# Fitting a minibinder to a chorismate mutase domain

The surface this binder covers is a helix near the target's C-terminus, together with the end of a neighbouring helix and the loop that follows it. The target is a chorismate mutase domain-containing protein from a Candidatus Bathyarchaeota archaeon, and the minibinder has 72 residues.

Target sequence: MYILSGGEVLTQNSELESLRREISAVTFEILDLCKKRLDIARRIAMIKLRANLPIEDPRIERDLKRGVIALCRERNLHEDFCDALLGLLIKESKRVQKEVMEHAYAQREAD

Starting binder: SRARENLAVLRRFRRFVEENPELARFYRPRMLGYILRYYRAVRAGSPEAEEVLRQMSPEEREVLLAFMRYLQ

Computed backbone of the complex, before any changes:
């Protein structure tokens, strides 16, 4: 049921507030997934530490980028957006993995 | 503390590698160990510095020495 004038404006403002809450909730879910992704990156860094592997693996990055771009196209997202997002995710994963490795060796060689 | 000093040196190595991307493959456990052992040995005037260099490949030694110049 619609209310004319002030009532319709109030209903539109309420719908806007609801959508703003929805966007906020989705944004928090994205951050939760980022945290999960970084926790996985830390576990990967521990394996690299034990196996004496470098943090950066250009072949794996290229493979991931190809898969992400394909998914981006299927989801009708702009490729520039997907590329930028993947770049941020990879950069933070590398930073975290390097921190894991650095702290391990900084302490190991202090003992 | 020694752990804090070690961390500072390794963070400088991270930046050095970031500024020289062709060296990315040297950001790995083996190299970090060599850097800290060499850095510590040189500061102490210890003959361990020579032993660390002997254990390294020619490429690793080149990267280590370039990093030491970067620190100056």
């Amino acid at each position: 049921m619609y209310i004319l004038s002030g009532g319709e404006v109030l209903t539109q403002n309420s719908e806007l507030e609801s959508l703003r809450r929805e966007i906020s909730a989705v944004t928090f879910e994205i951050l939760d997934l980022c945290k999960k992704r970084l926790d996985i990156a830390r576990r990967i860094a521990m394996i690299k530490l034990r196996a004496n592997l470098p943090i950066e693996d250009p072949r794996i990055e290229r493979d991931l980028k190809r898969g992400v771009i394909a998914l981006c196209r299927e989801r009708n997202l702009h490729e520039d957006f997907c590329d930028a997002l993947l770049g941020l995710l990879i950069k933070e994963s590398k930073r975290v993995q390097k921190e894991v490795m650095e702290h391990a060796y900084a302490q190991r060689e202090a003992d | 503390s020694r752990a804090r000093e070690n961390l500072a040196v390794l963070r400088r190595f991270r930046r050095f590698v970031e500024e020289n991307p062709e060296l990315a493959r040297f950001y790995r456990p083996r190299m970090l160990g060599y850097i800290l052992r060499y850095y510590r040995a040189v500061r102490a005037g210890s003959p361990e510095a020579e032993e660390v260099l002997r254990q390294m490949s020619p490429e690793e030694r080149e990267v280590l020495l370039a990093f030491m110049r970067y620190l100056q």

All structures and binding effects here come from computation, and only experiments could confirm them. Every mutation is in the binder, and each mutant is built from and compared with the baseline, the best design so far.

## 1. Leucine 32 to valine

Leu32, in helix 3, rests on the target's Met101 and Tyr105. What does a shorter valine do?

Prediction: The mutant matches the baseline in silico, and leucine stays. Valine reaches both residues, so the extra carbon appears dispensable.

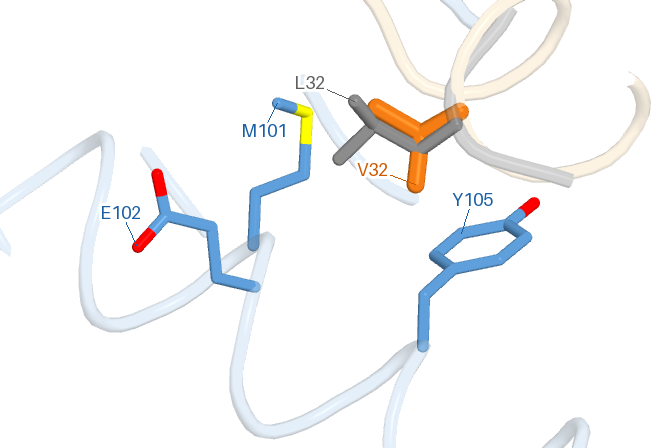
Leucine 32 (old side chain, gray) to valine (new, orange), with target Met101, Glu102 and Tyr105 (blue). These views use one predicted model apiece and draw its polar contacts as dashes; some don't hold up in repeat predictions, and the text doesn't count them.

## 2. Leucine 10 to lysine, glutamate 18 to asparagine

In helix 1, Leu10 lies against target Glu102 and Tyr105, while Glu18 grazes target Lys98. How do lysine and asparagine fare?

Prediction: This is a far poorer predicted binder, with no reliable placement on the target, and is dropped. Burying a charge at position 10 may be costly, but neither mutation is isolated.

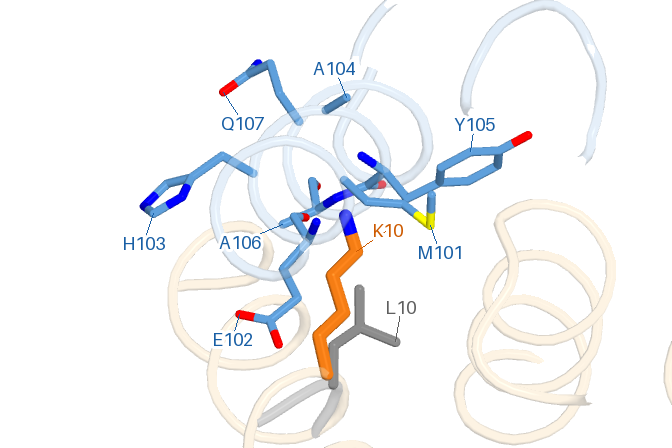
Leucine 10 to lysine, overlaid on the earlier design's pose, with target Met101 through Gln107.

## 3. Alanine 3 to arginine

Ala3, in helix 1, scarcely reaches target Ala106, Gln107 and Ala110. What happens with a long, charged arginine?

Prediction: The mutant far outperforms the baseline in silico and replaces it. Arg3 hydrogen-bonds to target His103 and Gln107 and packs against Ala106 and Gln107, probably because it spans a gap alanine cannot. Binder Arg37 also gains packing and a salt bridge with target Glu109.

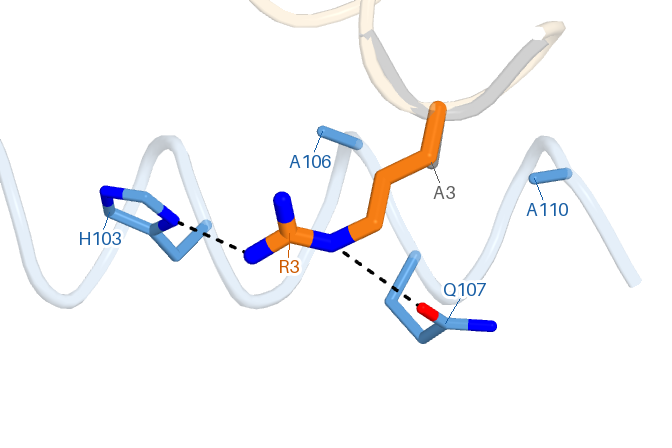
Alanine 3 to arginine, with target His103, Ala106, Gln107 and Ala110.

## 4. Glutamate 18 to aspartate

Glu18 only brushes target Lys98. Does shortening it to aspartate matter?

Prediction: Aspartate underperforms in silico, so glutamate stays. Asp18 forms a salt bridge with Lys98, but binder Arg37 loses its own with target Glu109. Aspartate's lower helix propensity may also contribute.

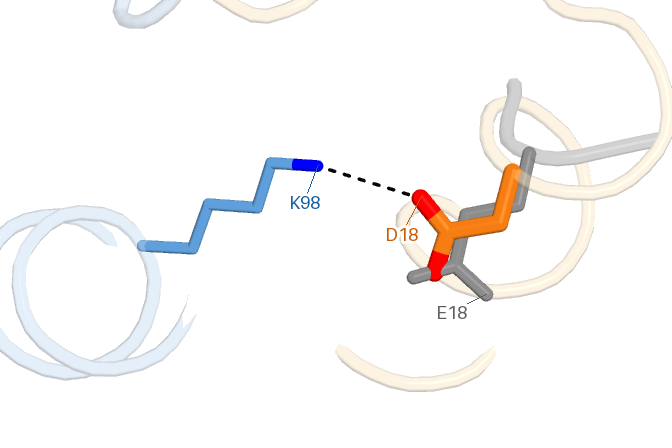
Glutamate 18 to aspartate, with target Lys98.

## 5. Arginine 3 to glutamine

Arg3 hydrogen-bonds to target His103 and Gln107. How does neutral glutamine compare?

Prediction: The mutant is a poorer predicted binder and is set aside. Gln3 keeps the packing without the hydrogen bonds. Binder Arg37 also leaves target Glu109, and binder Tyr27 leaves target Met101, so the cost may be spread across the interface.

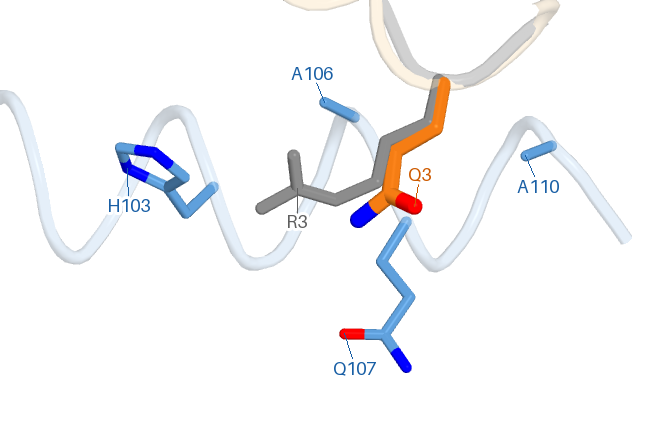
Arginine 3 to glutamine, with target His103, Ala106, Gln107 and Ala110.

## 6. Leucine 7 to alanine, tyrosine 27 to phenylalanine

Leu7, in helix 1, covers target Glu102, His103 and Ala106. Tyr27, in a loop, contacts target Ile55, Lys98 and Glu102, hydrogen-bonding to Glu102 and the Ile55 backbone. What follows from trimming both?

Prediction: The pair underperforms badly in silico, yields no dependable bound structure and is discarded. Lost leucine packing, the missing tyrosine hydroxyl or both could be responsible.

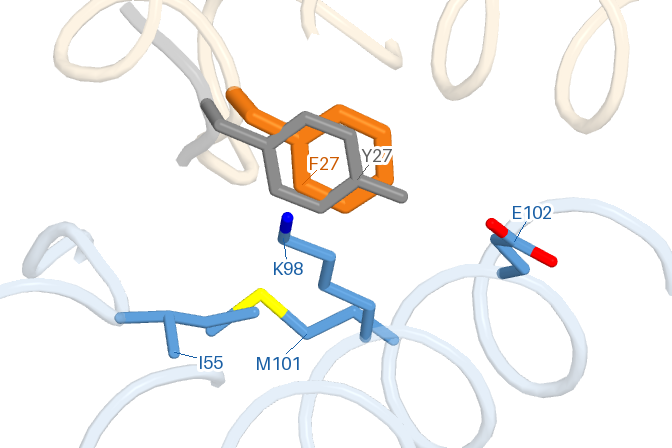
Tyrosine 27 to phenylalanine, with target Ile55, Lys98, Met101 and Glu102.

## 7. Arginine 30 to isoleucine

Arg30, in helix 3, hydrogen-bonds through its backbone to target Asn52. What does a branched, nonpolar side chain change?

Prediction: Isoleucine gives a better predicted binder, which becomes the baseline. The backbone bond persists and Ile30 adds packing against Asn52, which may help in this setting.

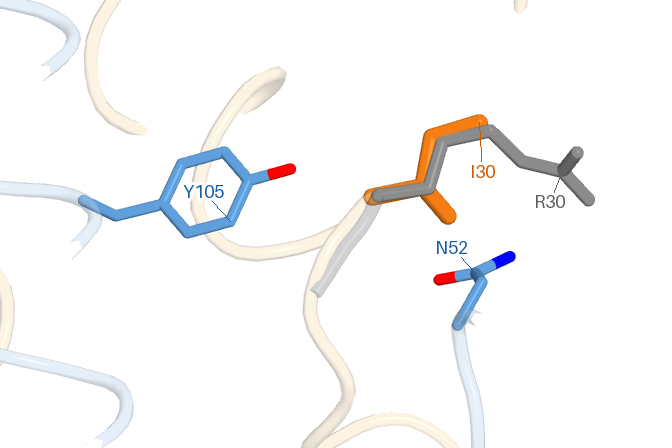
Arginine 30 to isoleucine, with target Asn52 and Tyr105.

## 8. Arginine 14 to tryptophan, tyrosine 27 to leucine

Arg14, in helix 1, touches target Lys98 and forms a salt bridge with Glu102. Tyr27 meets both, plus target Ile55. What if position 14 gains an aromatic side chain while 27 gives one up?

Prediction: Together they outperform the baseline in silico, and both are carried forward. Trp14 packs against target Ile55 and Lys98 and hydrogen-bonds to Glu102, while Leu27 keeps only the backbone bond to Ile55. Binder Pro29 trades target Tyr105 for Ile55. Tryptophan seems to take over tyrosine's role, though neither mutation can be credited alone.

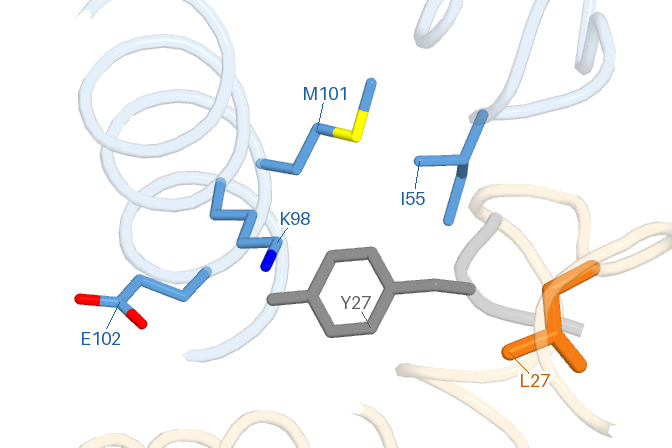
Tyrosine 27 to leucine, with target Ile55, Lys98, Met101 and Glu102.

## 9. Arginine 3 to glutamine

Arg3 still hydrogen-bonds to target His103 and Gln107. How does glutamine fare on this baseline?

Prediction: This time it is a comparable predicted binder, and arginine stays. The hydrogen bonds vanish again, but nothing is lost elsewhere, suggesting that the wider losses mattered in mutant 5.

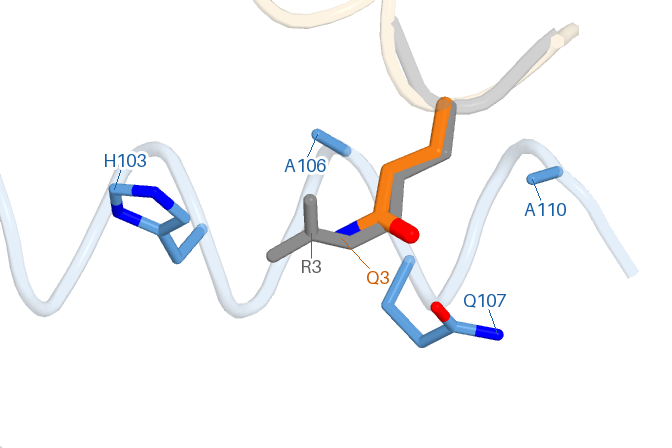
Arginine 3 to glutamine, with target His103, Ala106, Gln107 and Ala110.

## 10. Leucine 7 to phenylalanine, leucine 27 to isoleucine

Leu7 sits against target Glu102, His103 and Ala106, and Leu27 pairs backbones with target Ile55. How do different nonpolar shapes fit?

Prediction: The mutant underperforms in silico, so both leucines remain. Ile27 adds packing with Ile55, but Phe7 loses His103, and binder Arg11 loses its salt bridge to target Glu102. The ring may unsettle helix 1, although the two effects cannot be separated.

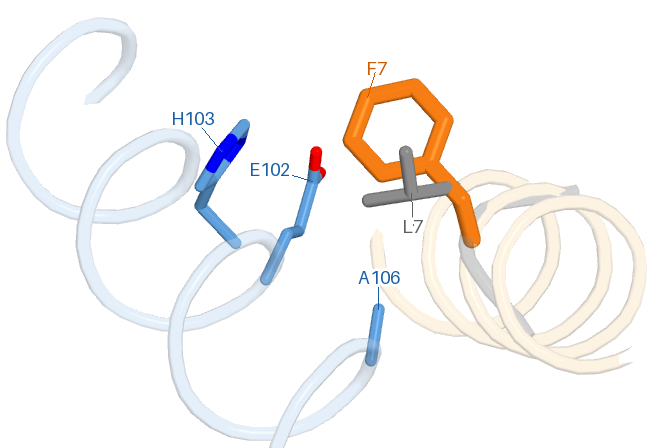
Leucine 7 to phenylalanine, with target Glu102, His103 and Ala106.

## 11. Arginine 28 to histidine, proline 29 to serine

Loop residue Arg28 contacts target Asn52 and Pro54. Pro29, starting helix 3, nestles among target Lys48, Leu49, Asn52, Ile55 and Met101. What do histidine and serine do here?

Prediction: A far poorer predicted binder results, with no trustworthy docked position, and the baseline stands. Serine lacks proline's rigid, nonpolar ring, a plausible cause, but histidine may contribute.

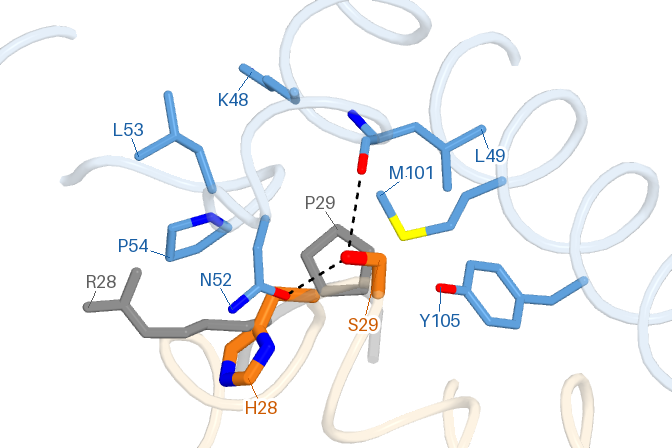
Arginine 28 to histidine and proline 29 to serine, with target residues including Leu49, Asn52, Pro54 and Met101.

## 12. Arginine 3 and leucine 36 to tryptophan

Arg3 bonds to target His103 and Gln107, while Leu36, in helix 3, leans on target Glu109. What is the effect of two large aromatics?

Prediction: In silico, the mutant underperforms by a wide margin and is dropped. Both tryptophans retain the packing, but position 3 loses its hydrogen bonds and binder Arg37 stops packing against Glu109. Mutant 9 tolerates losing those bonds, so bulk at either site is a likelier cause.

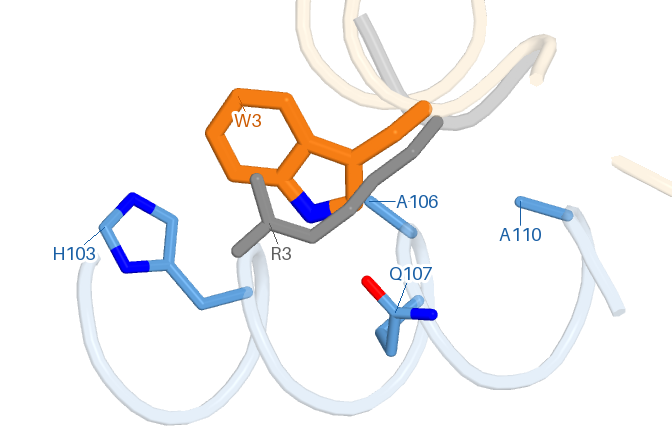
Arginine 3 to tryptophan, with target His103, Ala106, Gln107 and Ala110.

## 13. Isoleucine 30 to leucine

Ile30 meets target Asn52 through packing and a backbone bond. Does moving its branch point matter?

Prediction: The two are level in silico, and isoleucine stays. Leu30 keeps only the bond, so the packing seems to count for little here.

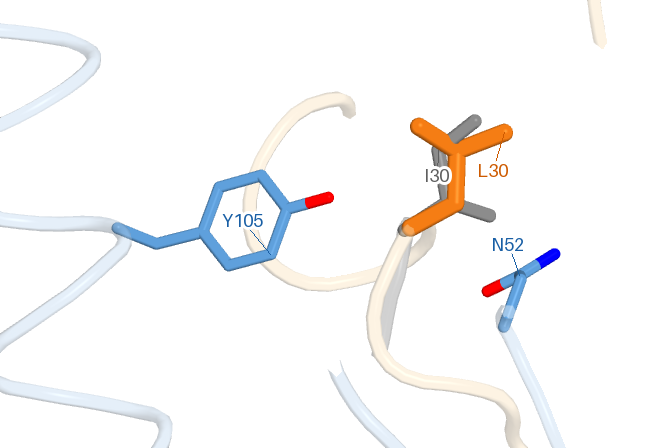
Isoleucine 30 to leucine, with target Asn52 and Tyr105.

## 14. Leucine 36 to lysine

Leu36 lies against target Glu109. What does a positive charge do beside this acid?

Prediction: Lysine makes a far poorer predicted binder and is not kept. It hydrogen-bonds to the backbone of target Tyr105 and Arg108 instead of pairing with Glu109. Binder Arg2 loses target Ala110, and binder Arg3 its bond to target Gln107, suggesting that accommodating the charge shifts the binder.

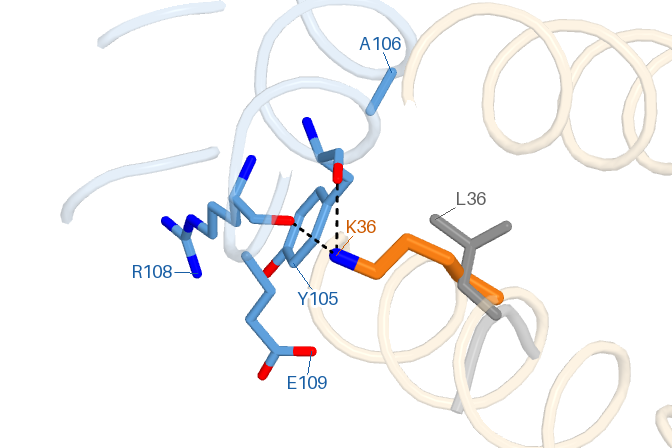
Leucine 36 to lysine, with target Tyr105, Ala106, Arg108 and Glu109.

## 15. Isoleucine 30 to arginine

Ile30 still touches and bonds to target Asn52. What happens when the original arginine returns?

Prediction: The reversion is a similar predicted binder, leaving the baseline unchanged. Arg30 now both bonds to and packs against Asn52, so isoleucine's earlier advantage may depend on its surroundings.

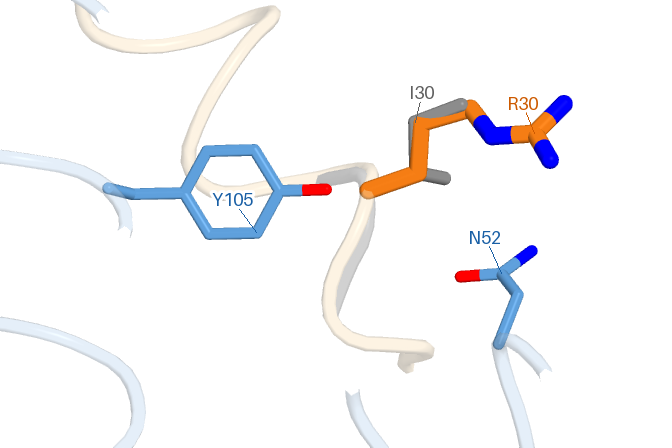
Isoleucine 30 to arginine, with target Asn52 and Tyr105.

## 16. Arginine 28 to lysine

Arg28 rests on target Asn52 and Pro54 and hydrogen-bonds to the Asn52 backbone. How does lysine compare?

Prediction: It performs about equally in silico, and arginine remains. Lys28 preserves the packing without the bond, which therefore looks optional.

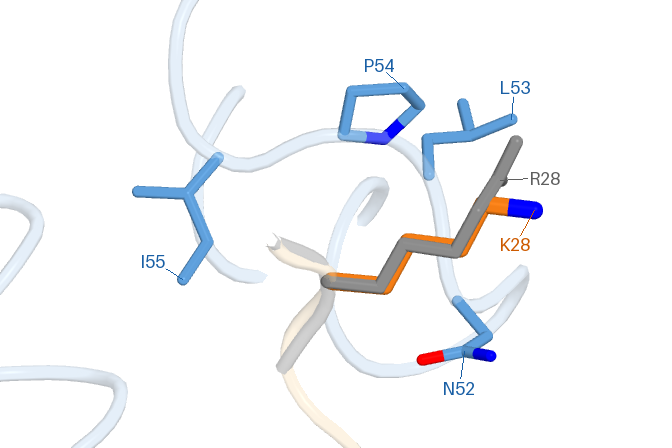
Arginine 28 to lysine, with target Asn52 through Ile55.

## 17. Glutamate 18 to alanine

In this baseline, Glu18 forms a salt bridge with target Lys98. What does removing the acid do?

Prediction: Computed binding hardly changes, and glutamate stays. Ala18 makes no lasting target contact. The bridge may be worth little, or alanine's preference for helices may compensate.

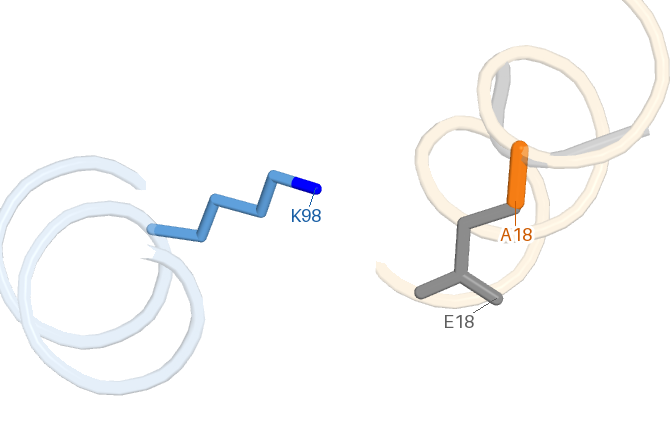
Glutamate 18 to alanine, with target Lys98.

## 18. Arginine 40 to lysine

Arg40, in helix 3, hydrogen-bonds to the backbone of target Glu109. What changes with lysine?

Prediction: The mutant keeps pace in silico without replacing the baseline. Lys40 has no stable contact with the target, implying that the bond contributes little.

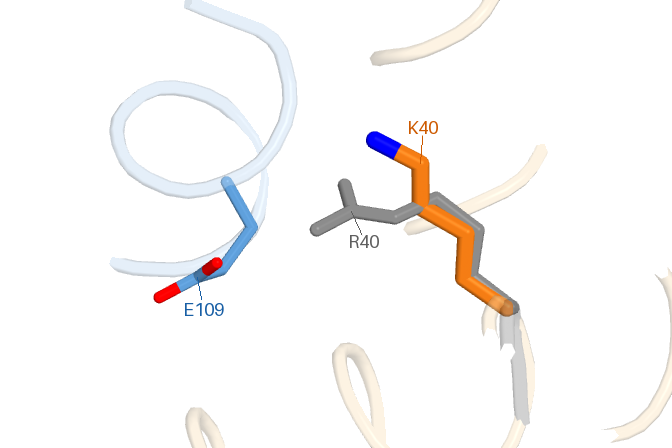
Arginine 40 to lysine, with target Glu109.

## What this target wants from a binder

The best design is mutant 8, a far better predicted binder than the start, with a confidently modelled interface. It carries Arg3, Trp14, Leu27 and Ile30.

Final binder: SRRRENLAVLRRFWRFVEENPELARFLRPIMLGYILRYYRAVRAGSPEAEEVLRQMSPEEREVLLAFMRYLQ

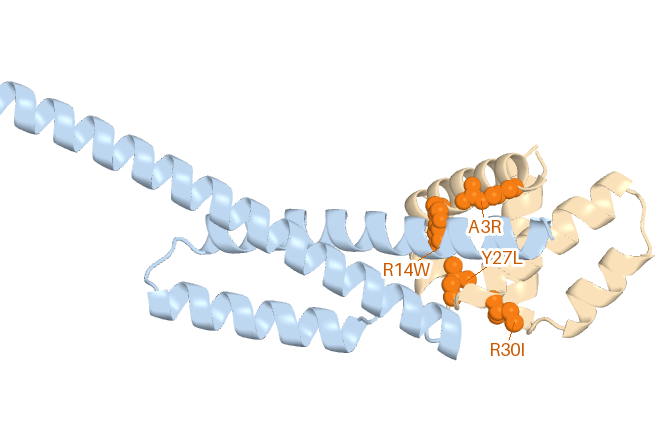
The final complex, with the target pale blue, the binder pale orange and side chains that differ from the start as orange spheres.

Along the target's C-terminal helix, the predictions favor a long polar residue at binder position 3, with arginine the most consistent choice. They favor keeping Leu36 and, judging from paired mutations, Leu7 and Leu10. Position 32 accepts leucine or valine.

Around the target's loop, they favor binder Trp14 together with Leu27, and Pro29 beside arginine or lysine at 28. Binder positions 27 and 30 supply backbone hydrogen bonds to target Ile55 and Asn52, and in the final setting position 30 accepts isoleucine, leucine or arginine.

The polar side-chain contacts at binder positions 18, 28 and 40 each appear expendable. The predictions argue against lysine at 36, aspartate at 18, and the paired mutations that put a charge at 10, resize 7, remove Pro29 or place tryptophans at 3 and 36.